# Minibinder variants against peptide-methionine (R)-S-oxide reductase

The target was peptide-methionine (R)-S-oxide reductase.

Target sequence: MDKEELKNKLSNEEYKVTQEGGTEAPYSGAYWDHHEGGKYMCKVCGSPLFESNVKLNSKEGPLGLRGWPAFEDAIPGSVNFQEDNSMGMQRTEVTCAKCGSHLGHIFPDDTNTGKHYCINSCSLDFSSEEKKDE

Starting binder sequence: MKNLERFLILLKARFMYAARGFQMLIEERKEAKKNKGKPGTPTDKDFAKRYADNLIWLILDLIKLYERYLERNQ

Here is the predicted structure of the unmutated complex.
Amino acid sequence: MDKEELKNKLSNEEYKVTQEGGTEAPYSGAYWDHHEGGKYMCKVCGSPLFESNVKLNSKEGPLGLRGWPAFEDAIPGSVNFQEDNSMGMQRTEVTCAKCGSHLGHIFPDDTNTGKHYCINSCSLDFSSEEKKDE
Amino acid sequence: MKNLERFLILLKARFMYAARGFQMLIEERKEAKKNKGKPGTPTDKDFAKRYADNLIWLILDLIKLYERYLERNQ
Repeated sequence: MDKEELKNKLSNEEYKVTQEGGTEAPYSGAYWDHHEGGKYMCKVCGSPLFESNVKLNSKEGPLGLRGWPAFEDAIPGSVNFQEDNSMGMQRTEVTCAKCGSHLGHIFPDDTNTGKHYCINSCSLDFSSEEKKDE
Repeated sequence: MKNLERFLILLKARFMYAARGFQMLIEERKEAKKNKGKPGTPTDKDFAKRYADNLIWLILDLIKLYERYLERNQ
């Protein structure tokens, strides 16, 4: 999908986050306090990225990581990791493995996996588990 | 990884996350000053409360992290 198609498909904020590596404001997105069963898909390409059963309670996370959707694991093979030395910090960027869109960052944390994915709601769409009755 | 090593990594991370969190509040306050008086714009008193709450939360986070470290050493 080329740049013009992405600008037509995505809101200005979604484009800034997914394509330009921006970060949405804390507590502003659809999914930071979202607790329904299902899967979180890439907003841009639709690839499944995170399952609801590994979603963390963002309100109880470390200071500075609160206010964004948080996960302790990703669906195997769904994401890539890159070093990010921007903003004077060493962070690990998380991108969609299929389309390369920016999702957020991964941090060490005192979780069952030792990992804390801090992900932008603008990078995600949610697919409900209850749709499977058919 | 040894329990002490894990604790030190997590301790350093908590200070780094907290420093980032306070930086973001400072920048939000600067932006709020540009929007002075508009409906829904946080005041300096609102930011003072947010700074105090975040400091209290950091202290509680550090205490919990240390308590878990002590439990794992038993």

All structures and binding outcomes here came from computation, not from measurement.

## Trial 1: L10V+R20N

Compared with the starting design, L10V+R20N was predicted to be the weaker binder. Both mutations shortened side chains on helix 1, and R20N also removed a positive charge. Neither design could be placed reliably on the target, so no contacts explained the decline. The start remained the working design.

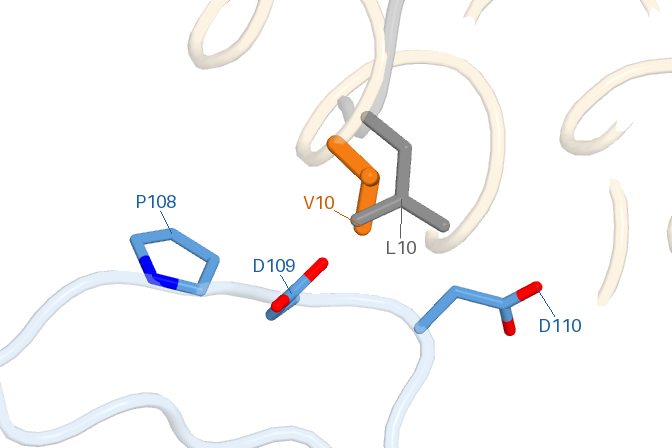
Binder mutation L10V, with the old side chain in gray, the new one in orange, and target P108, D109 and D110 in blue. Each close-up shows one of several predicted models, with close polar atoms joined by dashes; only those that persist from model to model count as bonds in the text.

## Trial 2: R14M

R14M was computed to be roughly neutral for affinity. It replaced a charged helix 1 side chain with a flexible, nonpolar one. The binding mode stayed uncertain, leaving no contacts to compare, and R14 was retained.

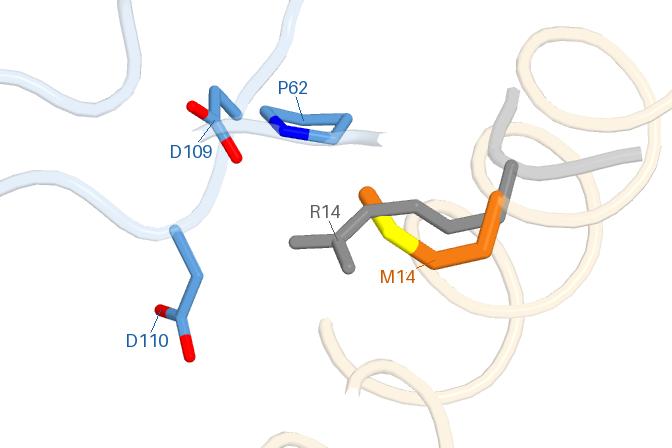
R14M with target P62, D109 and D110.

## Trial 3: L10H+F22Y

With L10H+F22Y, the complex was expected to be less stable. Both mutations added polar groups at hydrophobic positions on helix 1. The binder still lacked a dependable placement, so the loss could not be traced to a contact or to either mutation. The pair was dropped.

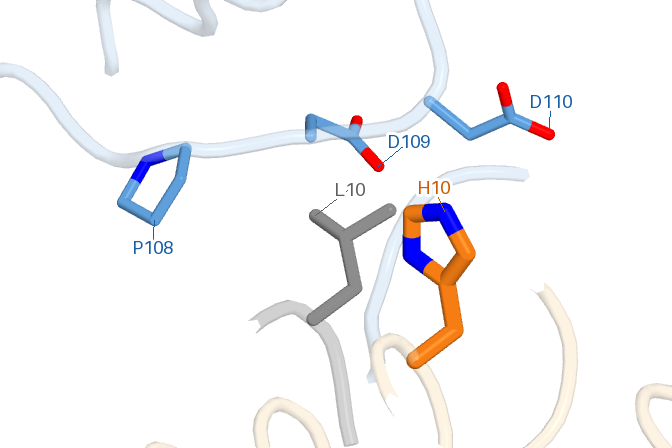
L10H with target P108, D109 and D110.

## Trial 4: R68S

The predicted binding outlook for R68S was positive. The binder now took up a well-defined position, with S68 on helix 2 hydrogen-bonded to target D110. Arginine might seem the natural partner for aspartate, but a short hydroxyl side chain may have fitted the available space better. This variant became the working design.

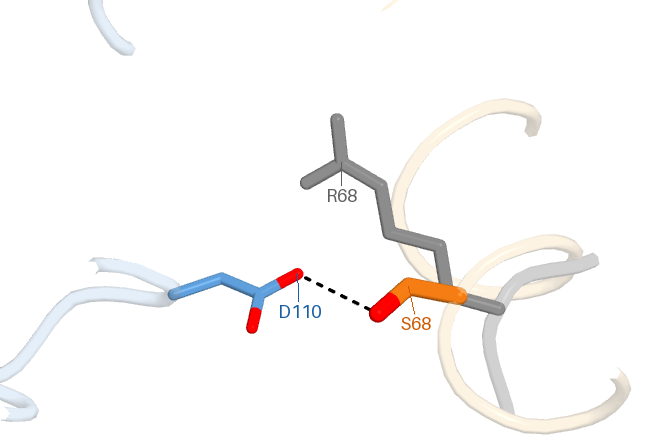
R68S with target D110.

## Trial 5: R6Y

R6Y was predicted to underperform the working design by a wide margin. R6 on helix 1 had formed a salt bridge with target D110, and with tyrosine there the binder no longer had a clear placement. A neutral ring cannot replace that charge pair, which probably helped anchor the helix. R6 stayed.

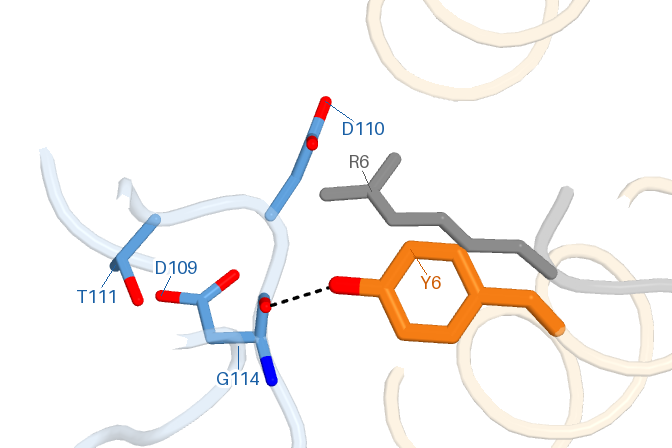
R6Y with target D109, D110, T111 and G114.

## Trial 6: Y17T+S68N

Against the working design, Y17T+S68N was modelled as the weaker binder. Y17 on helix 1 had rested against target P62, L65 and F107 and hydrogen-bonded to the backbone of target P108. The smaller threonine kept target L65 and F107, lost P62, and bonded to the L63 backbone instead.

On helix 2, N68 only grazed target D110, where serine had made a hydrogen bond, and binder L65 also lost touch with D110. New contacts from binder A13 to target P108 and binder R20 to target M89 apparently did not compensate. Either mutation could have caused the decline, and neither was kept.

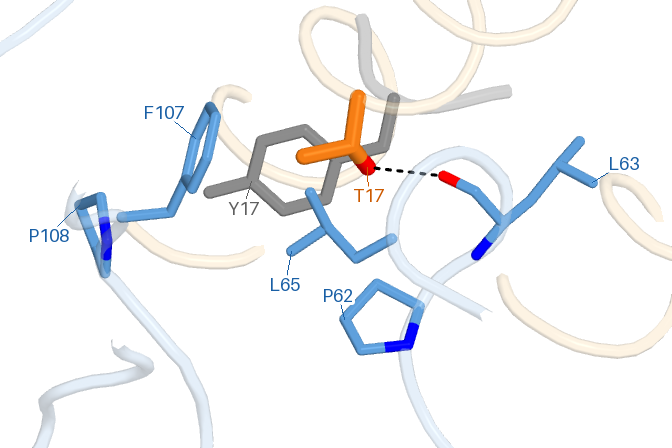
Y17T with target P62, L63, L65, F107 and P108.

## Trial 7: G21A

G21A greatly enhanced predicted affinity. Glycine on helix 1 had hardly reached target G64, whereas the alanine methyl group sat against target L63. Binder D61 also gained contact with target P62. Alanine favors a helix more than glycine does, so the gain may have combined a steadier backbone with new hydrophobic packing. G21A joined the working design.

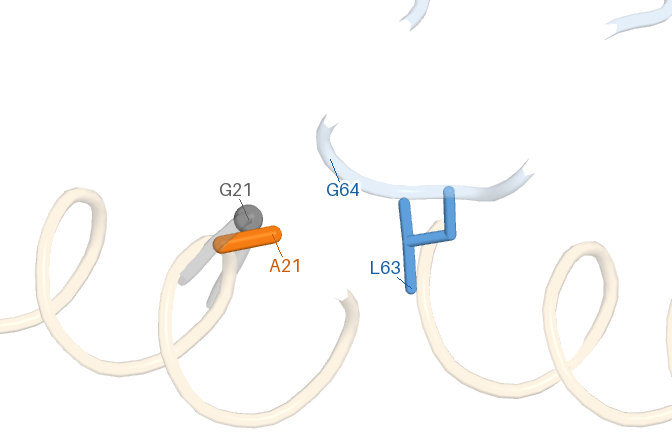
G21A with target L63 and G64.

## Trial 8: A21F

With A21F, the modelled complex was about as stable as before. The ring contacted target L63 and G64, and binder F22 also reached L63. In exchange, binder A18 lost target L63, and binder D61 lost both its contact with target P62 and its salt bridge to target R66. The extra bulk seemed to trade one set of contacts for another, and A21 was retained.

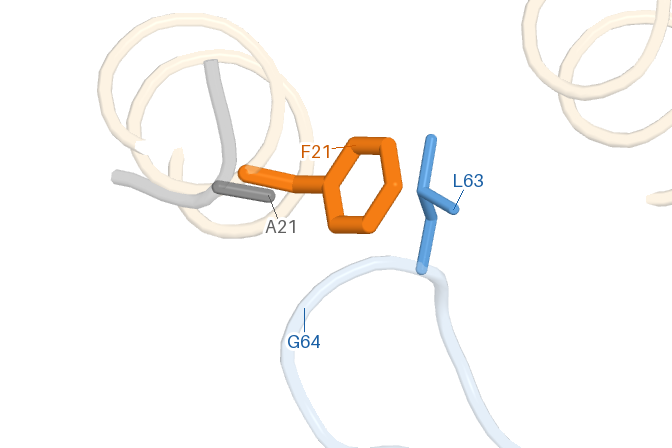
A21F with target L63 and G64.

## Trial 9: R20I

The computed binding outlook for R20I was about neutral. Isoleucine lay against target M89 as arginine had, suggesting that this helix 1 contact did not need a charge. It reached no new partner, and the salt bridge from binder D61 to target R66 disappeared. The working design was unchanged.

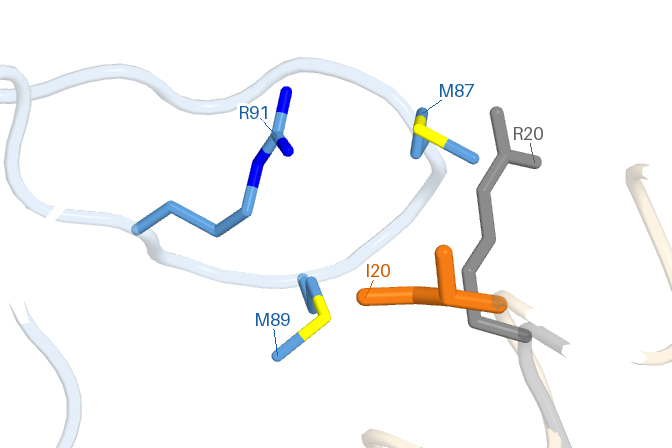
R20I with target M87, M89 and R91.

## Trial 10: L58R+K64L

In predicted binding, L58R+K64L fell far short of the working design. On helix 2, L58 had only brushed target L63, and K64 had scarcely met target E60, yet the variant could not be positioned reliably. Such marginal contacts did not explain so large a loss. Adding charge near a target leucine or removing it near a glutamate may have contributed. Both mutations were dropped.

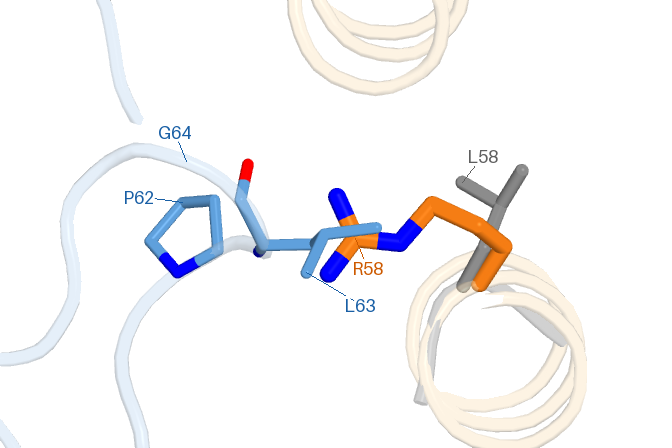
L58R, overlaid on the earlier design's pose, with target P62, L63 and G64.

## Trial 11: Y17R

Y17R was predicted to be a much weaker binder than the working design. Arginine still lay against target L65 and F107, but lost the contact with target P62 and the hydrogen bond to the P108 backbone. It also brought a positive charge close to target R91. Repulsion, together with the cost of placing charge on a hydrophobic patch, probably accounted for the drop. The mutation was not kept.

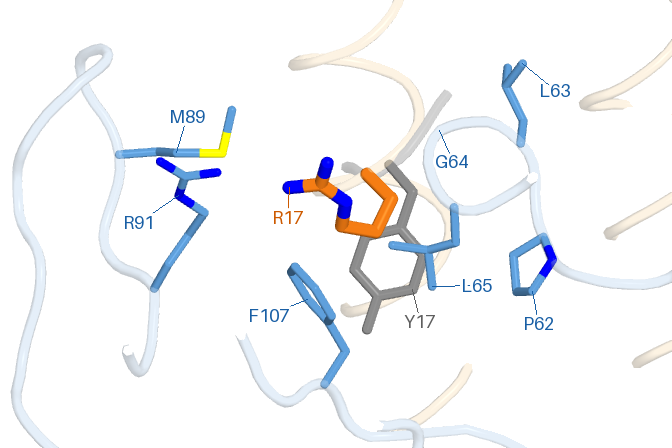
Y17R with target residues including P62, L65, R91 and F107.

## Trial 12: R20M

R20M raised computed affinity. Methionine kept the contact with target M89 and added one with target F107. Being nonpolar, unbranched and longer than isoleucine, it plausibly spanned the two hydrophobic residues in a way that neither isoleucine nor arginine had. R20M was carried forward.

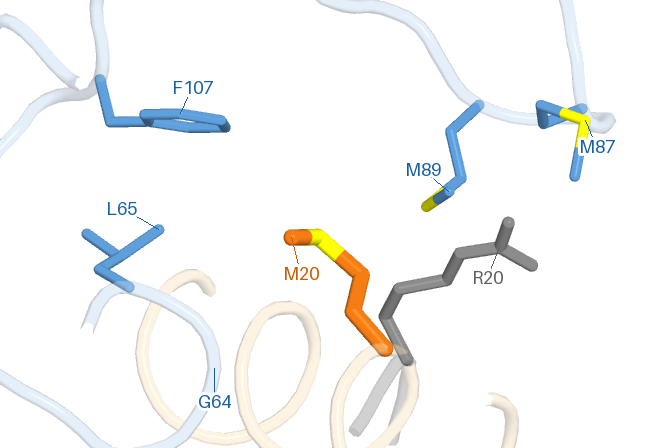
R20M with target residues including M87, M89 and F107.

## Trial 13: Y17M+W57Q

Once the binder acquired Y17M+W57Q, the complex was expected to be more stable. M17 preserved the packing against target P62, L65 and F107, though it gave up tyrosine's hydrogen bond to the P108 backbone. Binder I9 and A13 now both met target P108, perhaps because a flexible side chain let helix 1 settle differently.

On helix 2, Q57 stayed against target R66 as tryptophan had and added a hydrogen bond, for which its amide oxygen is well suited. The two contributions could not be separated, and both mutations entered the working design.

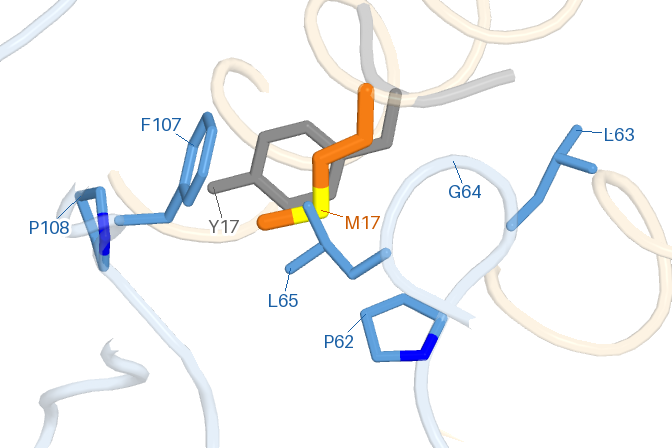
Y17M with target residues including P62, L65, F107 and P108.

## Trial 14: L65R

The predicted binding outlook for binder mutation L65R was negative. On helix 2, leucine's packing against target D110 gave way to a salt bridge. However, binder M24 lost target P26, and binder D61 lost both target P62 and its hydrogen bond to the target L63 backbone. Binder R6 already paired with D110, so another charge there may have offered too little to offset those losses. Leucine was retained.

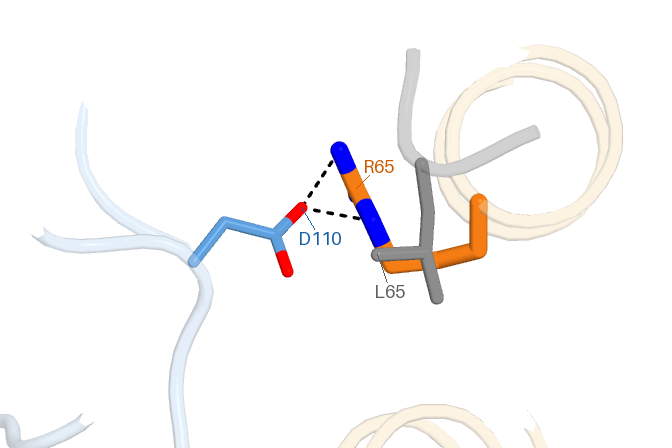
Binder L65R with target D110.

## Trial 15: M17S+Q57E

M17S+Q57E roughly matched the working design in predicted binding. Serine gave up target P62 and F107 but touched G64 and L65 and hydrogen-bonded to the L63 backbone. Binder E57 formed a salt bridge with target R66, while binder D61 lost target P62 and binder L65 lost target D110. The new polar interactions may have balanced the reduced packing, though neither mutation was tried alone. The pair was not adopted.

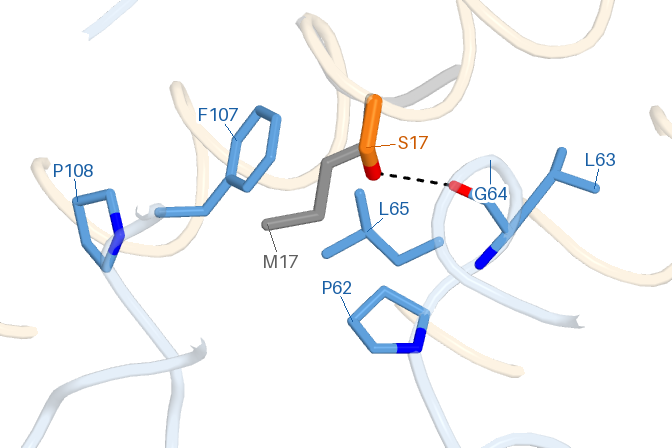
M17S with target residues including P62, L63, G64, L65 and F107.

## Trial 16: R6Q+Q23E

Relative to the working design, R6Q+Q23E was computed to be the weaker binder. Q6 lost the salt bridge to target D110 and found no lasting partner. Further along helix 1, Q23 had only skimmed target M87 and M89, and E23 skimmed M87 alone. Binder D61 also lost target P62. The missing salt bridge was a plausible cause, consistent with R6Y, but Q23E could have contributed. Neither was kept.

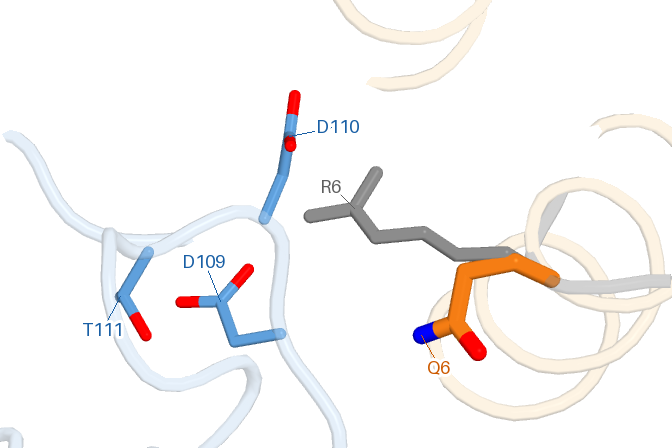
R6Q with target D109, D110 and T111.

## Trial 17: L10Q

L10Q reduced predicted affinity. Leucine on helix 1 had lain across target P108, D109 and D110. Glutamine kept the latter two and hydrogen-bonded to the D109 backbone, but lost P108, and the salt bridge from binder R6 to target D110 broke. Leucine's shape and nonpolar surface probably helped seat the helix against this loop, which also fitted the poorer results of the pairs containing L10V and L10H. L10 stayed.

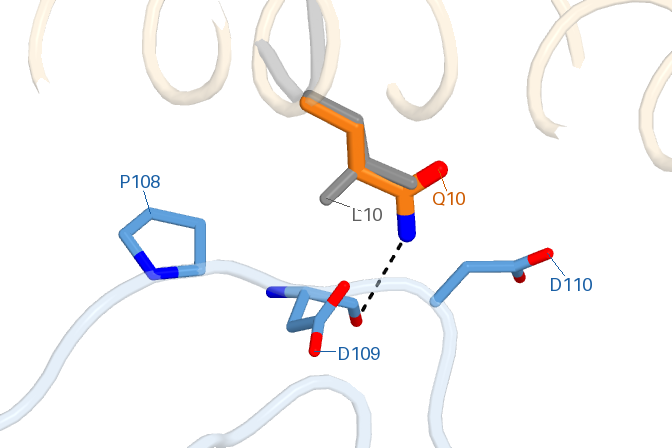
L10Q with target P108, D109 and D110.

## Final design: Y17M+R20M+G21A+W57Q+R68S

The best design overall was the one from trial 13. It was predicted to bind far better than the start and had a well-defined modelled interface.

Final binder sequence: MKNLERFLILLKARFMMAAMAFQMLIEERKEAKKNKGKPGTPTDKDFAKRYADNLIQLILDLIKLYESYLERNQ

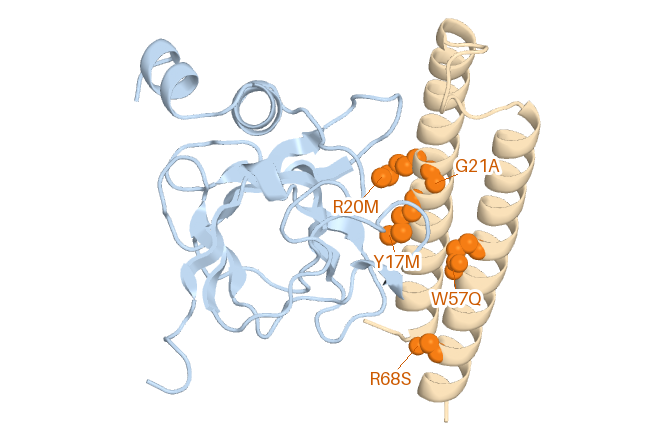
The whole final complex, with the target in pale blue, the binder in pale orange and the side chains that differ from the start as orange spheres.

## What this target wanted from a binder

The predictions favored a largely nonpolar face on helix 1 against the target's loops. Binder I9, L10 and A13 met target P108, with leucine the preferred residue among those tried at position 10. Binder M16, M17 and M20 gathered around target F107, with M17 also reaching target P62 and L65, and M20 reaching target M89. Position 20 did best with a long, flexible, nonpolar side chain. Position 17 accepted several uncharged residues, including serine when paired with Q57E. At position 21, alanine was enough to engage target L63, and phenylalanine brought no further benefit.

Around this patch, the predictions favored specific polar partners. Target D110 paired with binder R6 and R72 and hydrogen-bonded to the small S68. Binder R14 paired with target D109, although its value was tested only before the binder had a clear placement. Binder Q57 hydrogen-bonded to target R66, and binder D61 to the target L63 backbone.

The predictions disfavored replacing binder R6 or L10, leaving glycine at position 21, placing arginine at binder positions 17, 65 or 68, and combining L58R with K64L. As L65R and L10Q showed, a new salt bridge or hydrogen bond could come with weaker predicted binding when existing contacts were lost along the way.